The target is a plasmid stabilization system protein from Actinomycetes. The site is a largely helical surface that mixes hydrophobic and charged side chains, and the binder is a nanobody.

Target sequence: MNWHVSRSPHTIDAILGLPVEAQLALLDLIEALEVDPYAVSEPYGIDDKITRQASFGEHGLLVMLVNPLTSRITPLSFMWTG

Starting nanobody: QVQLQESGGGLVQAGGSLRLSCTTSGFPLSRLIGSWFRQAPGEEREFVGAIRGKGGSTYYADSVKGRFTISRDNAKNTFYLQMNSLKTEDTAVYYCAAVLDIVDYYDDPSLYAYWGQGTQVTVSS

A model of the two together, with the target as the first chain:
């Protein structure tokens, strides 16, 4: 299984705006997502098998689209409440 | 904090070769994207190439493809720029730069959080 977390310029700007602690935690989550996104995420709202959420570090939440047909994961939003 | 230091710059004749090194500290190189930029006097900083910490994929500016090669040694926390077939147009201060391997495009200086001090490369005819 060769999953890839894609990152648009807007996503990258949002990531780089996070504190370094959050960026390190998110990198760890990205690595786990690339192994098996379903093992480390939960449905975001109703389980459509596509829109999912995962925590990173103590204060982070990622909402994303998981596409099993292309093996691509598209971040939609990041939240860090630390 | 990631710290970067370039070495290996100098004077070389056109057609010659030179190898630059960038030693990193503060994070394992395997978690970083390492890149090279260059700046000639009066010009903007120009992307030369980058290497991912994971998987080792490399990316190059069109002006250096086929002549320059980026490599790394994660055990030494060092990445390299091998410059072959040098031209006078390659004369510049060369900078190494780094960011966590969390981005997926490489040629914008604003992506890079950490920068070296620069090393001069001068190519004489």
């Amino acid at each position: 299984m060769n999953w890839h977390v894609s990152r648009s310029p807007h996503t990258i700007d949002a990531i780089l705006g996070l504190p370094v602690e959050a960026q390190l935690a998110l990198l760890d989550l990205i690595e786990a997502l690339e192994v098996d996104p379903y093992a480390v995420s939960e449905p975001y709202g109703i389980d459509d098998k596509i829109t999912r959420q995962a925590s990173f570090g103590e204060h982070g939440l990622l909402v994303m689209l998981v596409n099993p047909l292309t093996s691509r994961i598209t971040p939609l939003s990041f939240m860090w409440t630390g | 904090q990631v710290q970067l230091q370039e070495s290996g710059g100098g004077l070389v004749q056109a057609g010659g070769s030179l190898r630059l090194s960038c030693t990193t500290s503060g994070f394992p190189l395997s978690r970083l994207i390492g890149s090279w930029f260059r700046q000639a006097p009066g010009e903007e900083r120009e992307f030369v190439g980058a290497i991912r910490g994971k998987g080792g994929s490399t990316y190059y500016a069109d002006s250096v493809k086929g002549r320059f090669t980026i490599s790394r040694d994660n055990a030494k926390n060092t990445f390299y720029l091998q410059m072959n077939s040098l031209k006078t147009e390659d004369t510049a201060v060369y900078y190494c730069a780094a960011v966590l391997d969390i981005v997926d495009y490489y040629d914008d200086p604003s992506l890079y959080a950490y920068w070296g001090q620069g090393t001069q490369v001068t190519v004489s005819s």

All structures and outcomes here are computed predictions, untested by experiment. Numbering runs sequentially along each chain, without an antibody scheme. Each candidate is made from, and compared with, the best design so far, called the parent sequence.

Problem: What does R31Q, in the binder's CDR1, do?

Solution: Predicted affinity falls. Arg31 lies against target Leu27 and forms a salt bridge with target Asp28. Neutral glutamine cannot keep that charge pairing, a plausible cause, although the candidate cannot be placed reliably on the target.

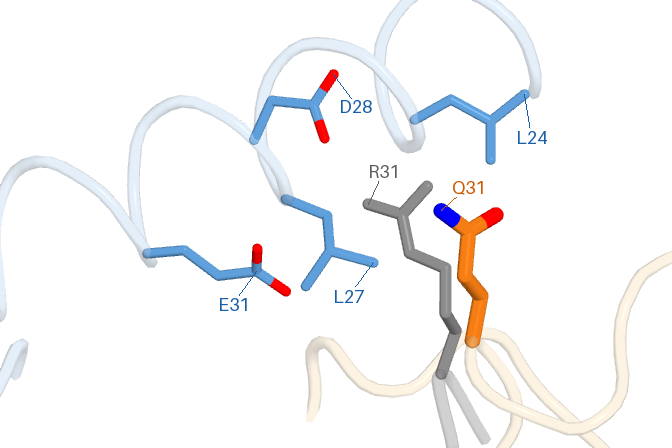
R31Q with target Leu24, Leu27, Asp28 and Glu31, showing the old side chain in gray, the new in orange and target residues in blue. Each close-up shows one of several predicted models, with close polar atoms joined by dashes; the discussion ignores those that don't recur across predictions.

Problem: How does I102D, in CDR3, fare?

Solution: It ranks far lower. Ile102 nestles among target Ile15, Leu26, Leu27 and Ile30, while its backbone hydrogen-bonds to target Arg7. No dependable complex emerges with aspartate, probably because burying a charge in this hydrophobic patch is costly.

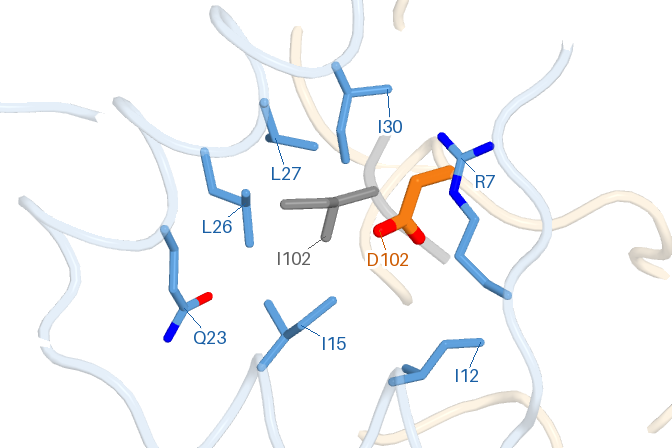
I102D with target Arg7, Ile15, Leu26, Leu27 and Ile30.

Problem: What follows when R31F puts an aromatic ring in CDR1?

Solution: The modelled interaction gets much weaker, and the binding geometry is uncertain. Phenylalanine could in principle cover target Leu27, but it has no charge for target Asp28. Hydrophobic bulk seems a poor replacement for arginine here.

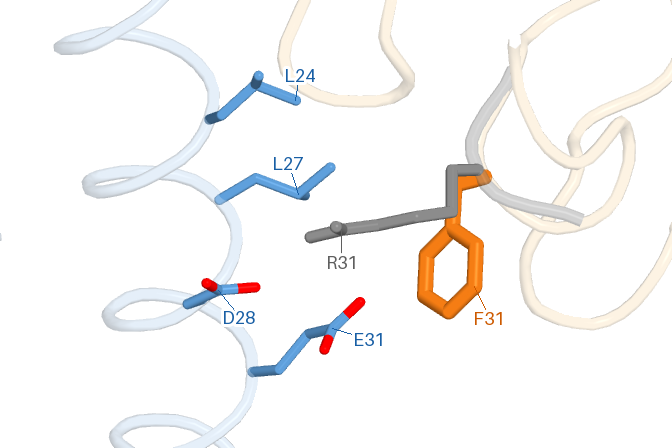
R31F laid onto the parent's pose, with target Leu24, Leu27, Asp28 and Glu31.

Problem: Is D104Y, in CDR3, expected to help or hurt?

Solution: It is expected to hurt. Asp104 rests against target Arg7 and hydrogen-bonds to its backbone. The larger tyrosine may be unable to reproduce that fit, but there is no trustworthy model of its contacts.

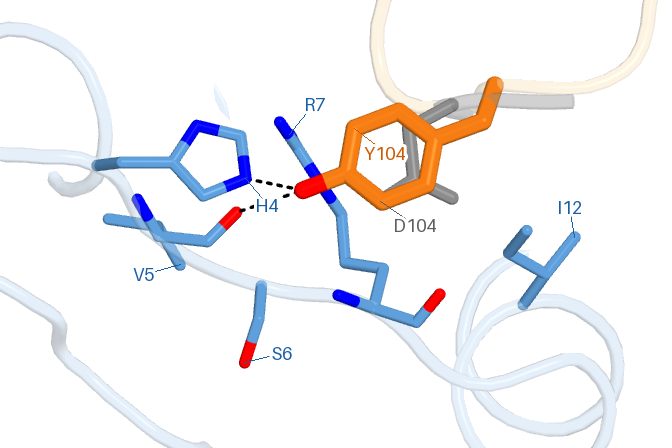
D104Y with target His4, Val5, Ser6, Arg7 and Ile12.

Problem: What happens when V103L lengthens a CDR3 side chain?

Solution: Predicted affinity is about unchanged, and the parent sequence stays. Val103 touches target Ile12 and Leu16, whereas leucine keeps only Ile12. Changes elsewhere may cancel out: binder Val99 picks up target Leu16, for example, while binder Ile102 loses target Leu26 and Leu27.

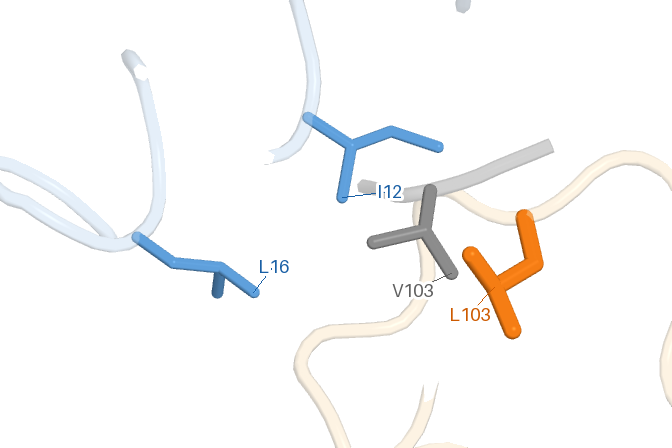
V103L with target Ile12 and Leu16.

Problem: Where does D101N, an acid-to-amide substitution in CDR3, rank?

Solution: It ranks higher and becomes the parent sequence. Asp101 only grazes target Leu27, and asparagine only brushes target Arg7 and Leu27. Binder Ile102 even loses contact with target Leu26 and Ile30. The contacts do not explain the gain, though a neutral residue may be easier to shield from water.

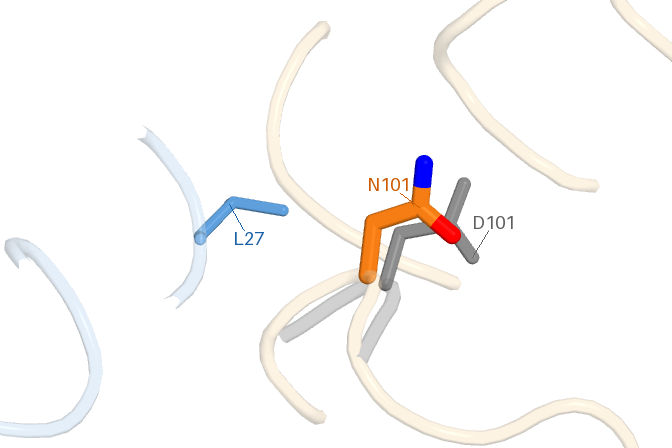
D101N beside target Leu27.

Problem: How does V103M affect this parent's CDR3 interface?

Solution: Predicted affinity decreases. In this background, valine and methionine both touch target Ile12. The candidate even adds salt bridges, from binder Lys54 to target Glu31 and from binder Asp104 to target Arg7, so contacts leave the result unexplained. Ordering the flexible methionine may carry a cost.

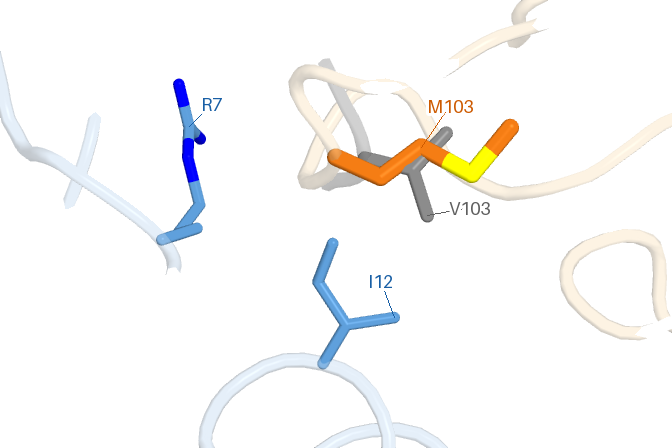
V103M with target Arg7 and Ile12.

Problem: What comes of L100F, in CDR3?

Solution: The modelled interaction gets stronger, and the substitution is carried forward. Leu100 meets target Gln23 and Leu24; phenylalanine keeps these and also reaches Val20 and Leu27. The broader ring probably covers this helix more fully. In addition, binder Phe27 gains target Leu27, and the backbone of binder Asn101 hydrogen-bonds to target Arg7.

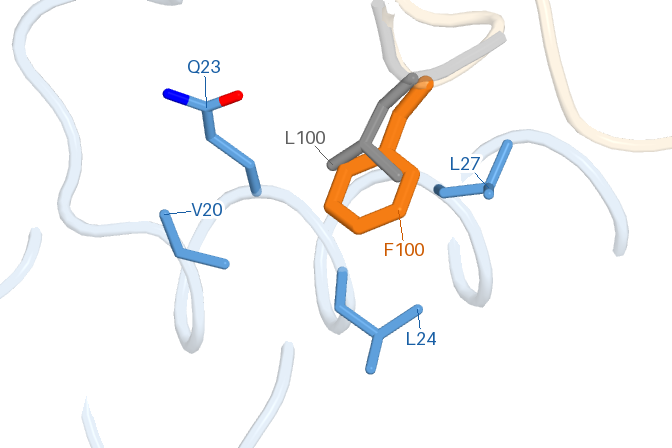
L100F with target Val20, Gln23, Leu24 and Leu27.

Problem: What is the effect of I102L, which moves a side-chain branch in CDR3?

Solution: Predicted affinity rises, making this candidate the parent sequence. Both isomers contact target Ile15, Gln23 and Leu27, but leucine trades Ile30 for Leu26. Binder Val103 also regains target Leu16. With size and chemistry so alike, a better match in shape is the likely reason.

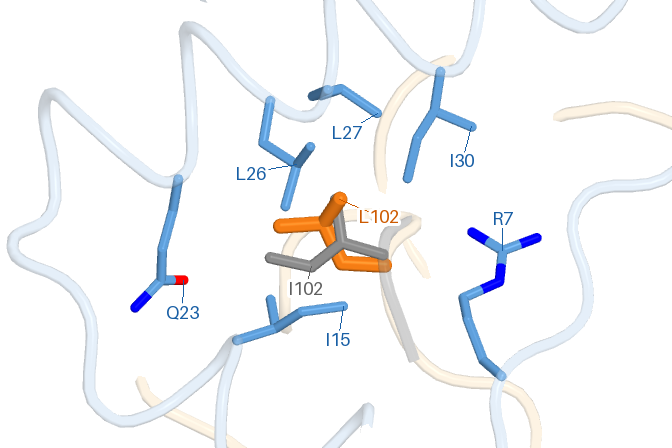
I102L with target Ile15, Gln23, Leu26, Leu27 and Ile30.

Problem: What if N101D now returns aspartate to CDR3?

Solution: Predicted affinity falls sharply. The backbone hydrogen bond from Asn101 to target Arg7 disappears, and aspartate finds no lasting partner. The binder shifts, with its Phe100 leaving target Val20 and Leu24 and its CDR1 moving onto them. This again suggests that negative charge is unwelcome at position 101.

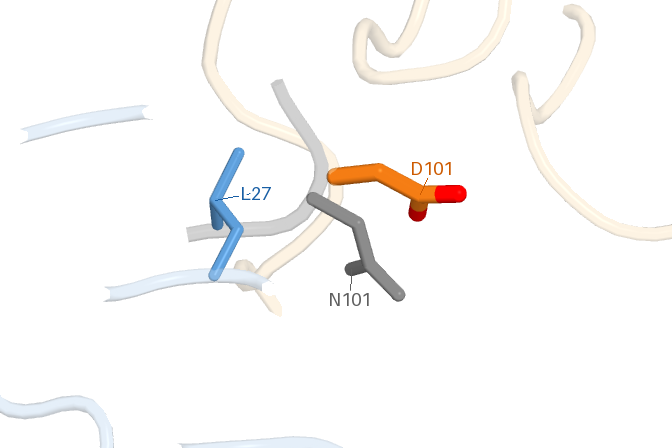
N101D beside target Leu27.

Problem: How does R31N, in CDR1, compare with the parent sequence?

Solution: It ranks much lower. In the parent, Arg31 forms salt bridges with target Asp28 and Glu31 and leans on Leu27. Asparagine retains only the Leu27 contact, which points to arginine's charge and reach as its main contribution. Binder Lys54 switches from target Glu34 to Glu31, evidently without compensating.

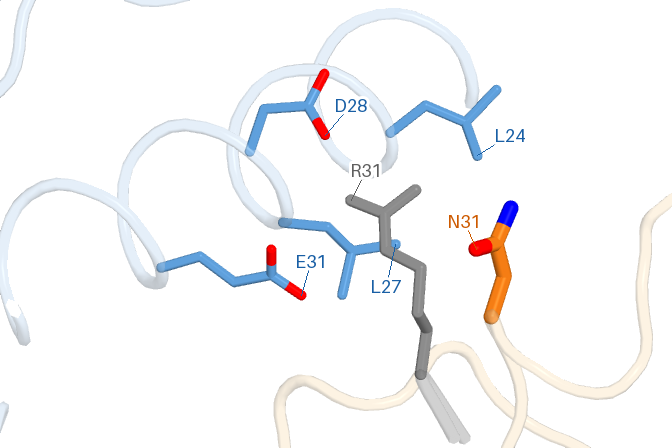
R31N with target Leu24, Leu27, Asp28 and Glu31.

Problem: What does F100N, from ring to amide in CDR3, do?

Solution: Predicted affinity decreases greatly. Phe100 covers target Val20, Gln23 and Leu24 in the parent, while the candidate yields no convincing bound arrangement. A small polar side chain presumably cannot replace that mostly hydrophobic packing.

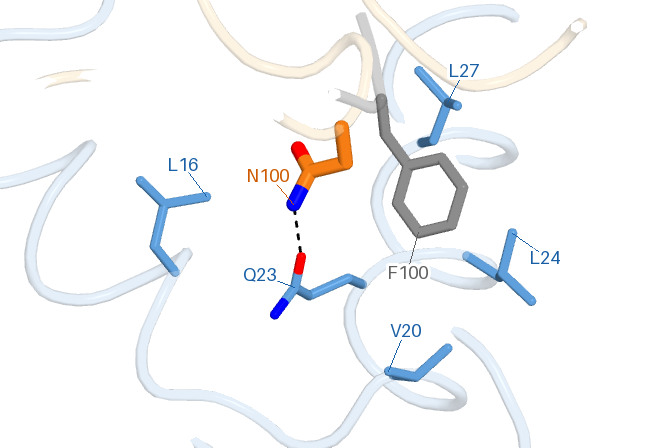
F100N with target Leu16, Val20, Gln23, Leu24 and Leu27.

Problem: Is Y105A, in CDR3, expected to help or hurt?

Solution: It is expected to hurt badly. Tyr105 sits against target Pro9 and Ile12, whereas alanine makes no consistent contact. The binder repositions, bringing its Phe27 onto target Val20 and Gln23. The tyrosine ring may anchor its end of the loop.

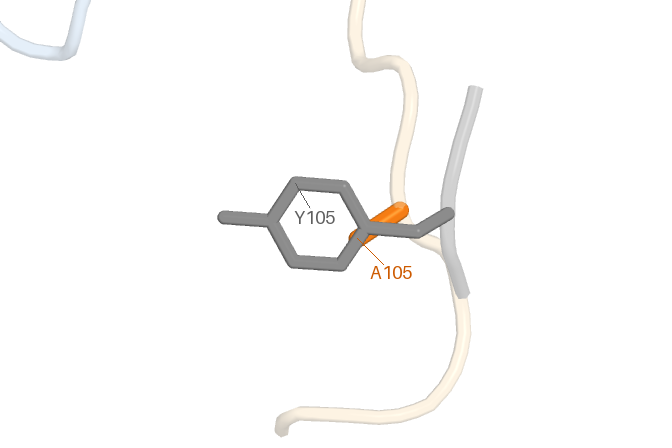
Y105A with the parent binder laid onto the new pose and no target residue near enough to draw.

Problem: What happens when N101K adds a positive charge to CDR3?

Solution: The modelled interaction gets far weaker. Lysine merely skims target Arg7 and Leu27, without Asn101's backbone hydrogen bond to Arg7, and binder Lys54 loses its salt bridge to target Glu34. Together with the aspartate results, this suggests that a compact, neutral residue suits the position.

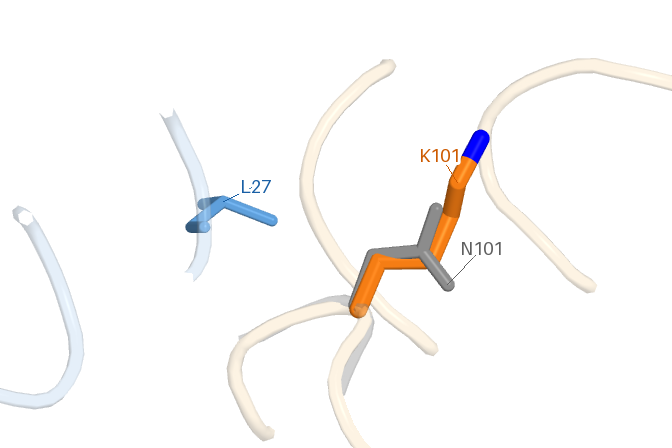
N101K beside target Leu27.

Problem: How does V103G, which removes a CDR3 side chain, fare?

Solution: Predicted affinity falls steeply. Valine's contacts with target Ile12 and Leu16 give way to a faint touch on target Val5. The binder moves, and its Phe100 loses target Val20 and Leu24. Lost hydrophobic packing and a looser loop could both contribute.

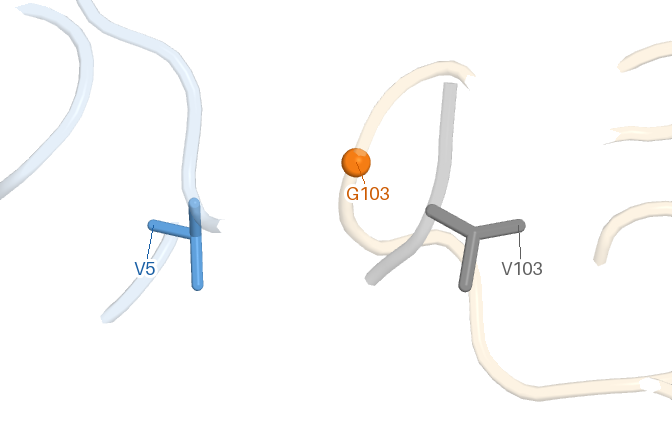
V103G with target Val5, the parent binder laid onto the new pose.

Problem: Where does R31G, in CDR1, rank?

Solution: This candidate ranks far lower than the parent sequence. Glycine gives up the salt bridges to target Asp28 and Glu31 and hardly reaches Leu27, which probably accounts for much of the drop. Binder Lys54 also parts from target Glu34, and binder Asp104 from target Arg7.

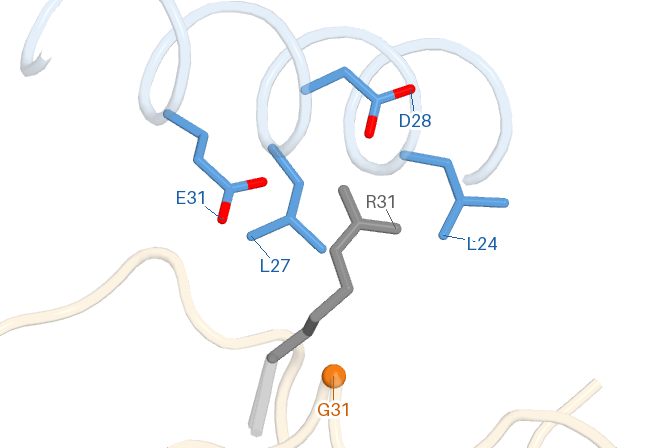
R31G with target Leu24, Leu27, Asp28 and Glu31.

The best design combines D101N, L100F and I102L. It ranks far higher than the start, and its interface is predicted with confidence.

Final nanobody: QVQLQESGGGLVQAGGSLRLSCTTSGFPLSRLIGSWFRQAPGEEREFVGAIRGKGGSTYYADSVKGRFTISRDNAKNTFYLQMNSLKTEDTAVYYCAAVFNLVDYYDDPSLYAYWGQGTQVTVSS

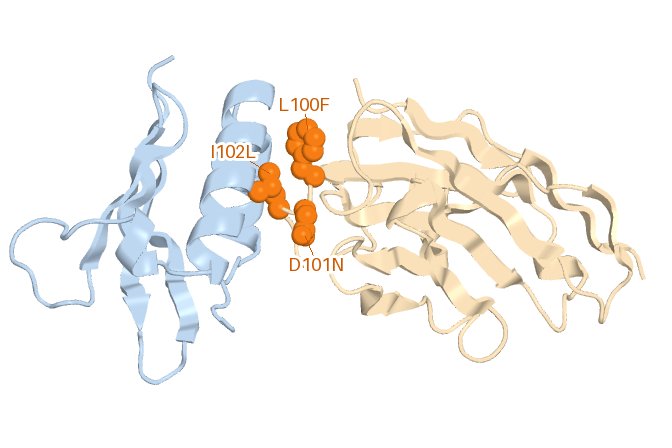
The whole final complex, with the target in pale blue, the binder in pale orange and side chains that differ from the start as orange spheres.

Against this target, the predictions favor a CDR3 that lays well-fitted hydrophobic side chains across the helices. Binder position 100 does best with phenylalanine, covering target Val20, Gln23 and Leu24, and position 102 with leucine, among target Ile15, Gln23, Leu26 and Leu27. At position 103, valine meets target Ile12 and Leu16; leucine does about as well in the starting background, while methionine and glycine rank lower. Binder Tyr105 supplies a ring for target Pro9 and Ile12.

Around this core, the predictions favor specific polar residues. Binder Arg31 offers a long, positive side chain to target Asp28 and Glu31. Beside target Arg7, the binder does best with neutral Asn101 and small, acidic Asp104. Binder Lys54 pairs with target Glu34, although no candidate isolates its contribution. The substitutions to avoid are those that remove the charge at 31, put either charge at 101, introduce a bulky ring at 104, make 100 or 102 small and polar, or strip back the side chain at 103 or 105.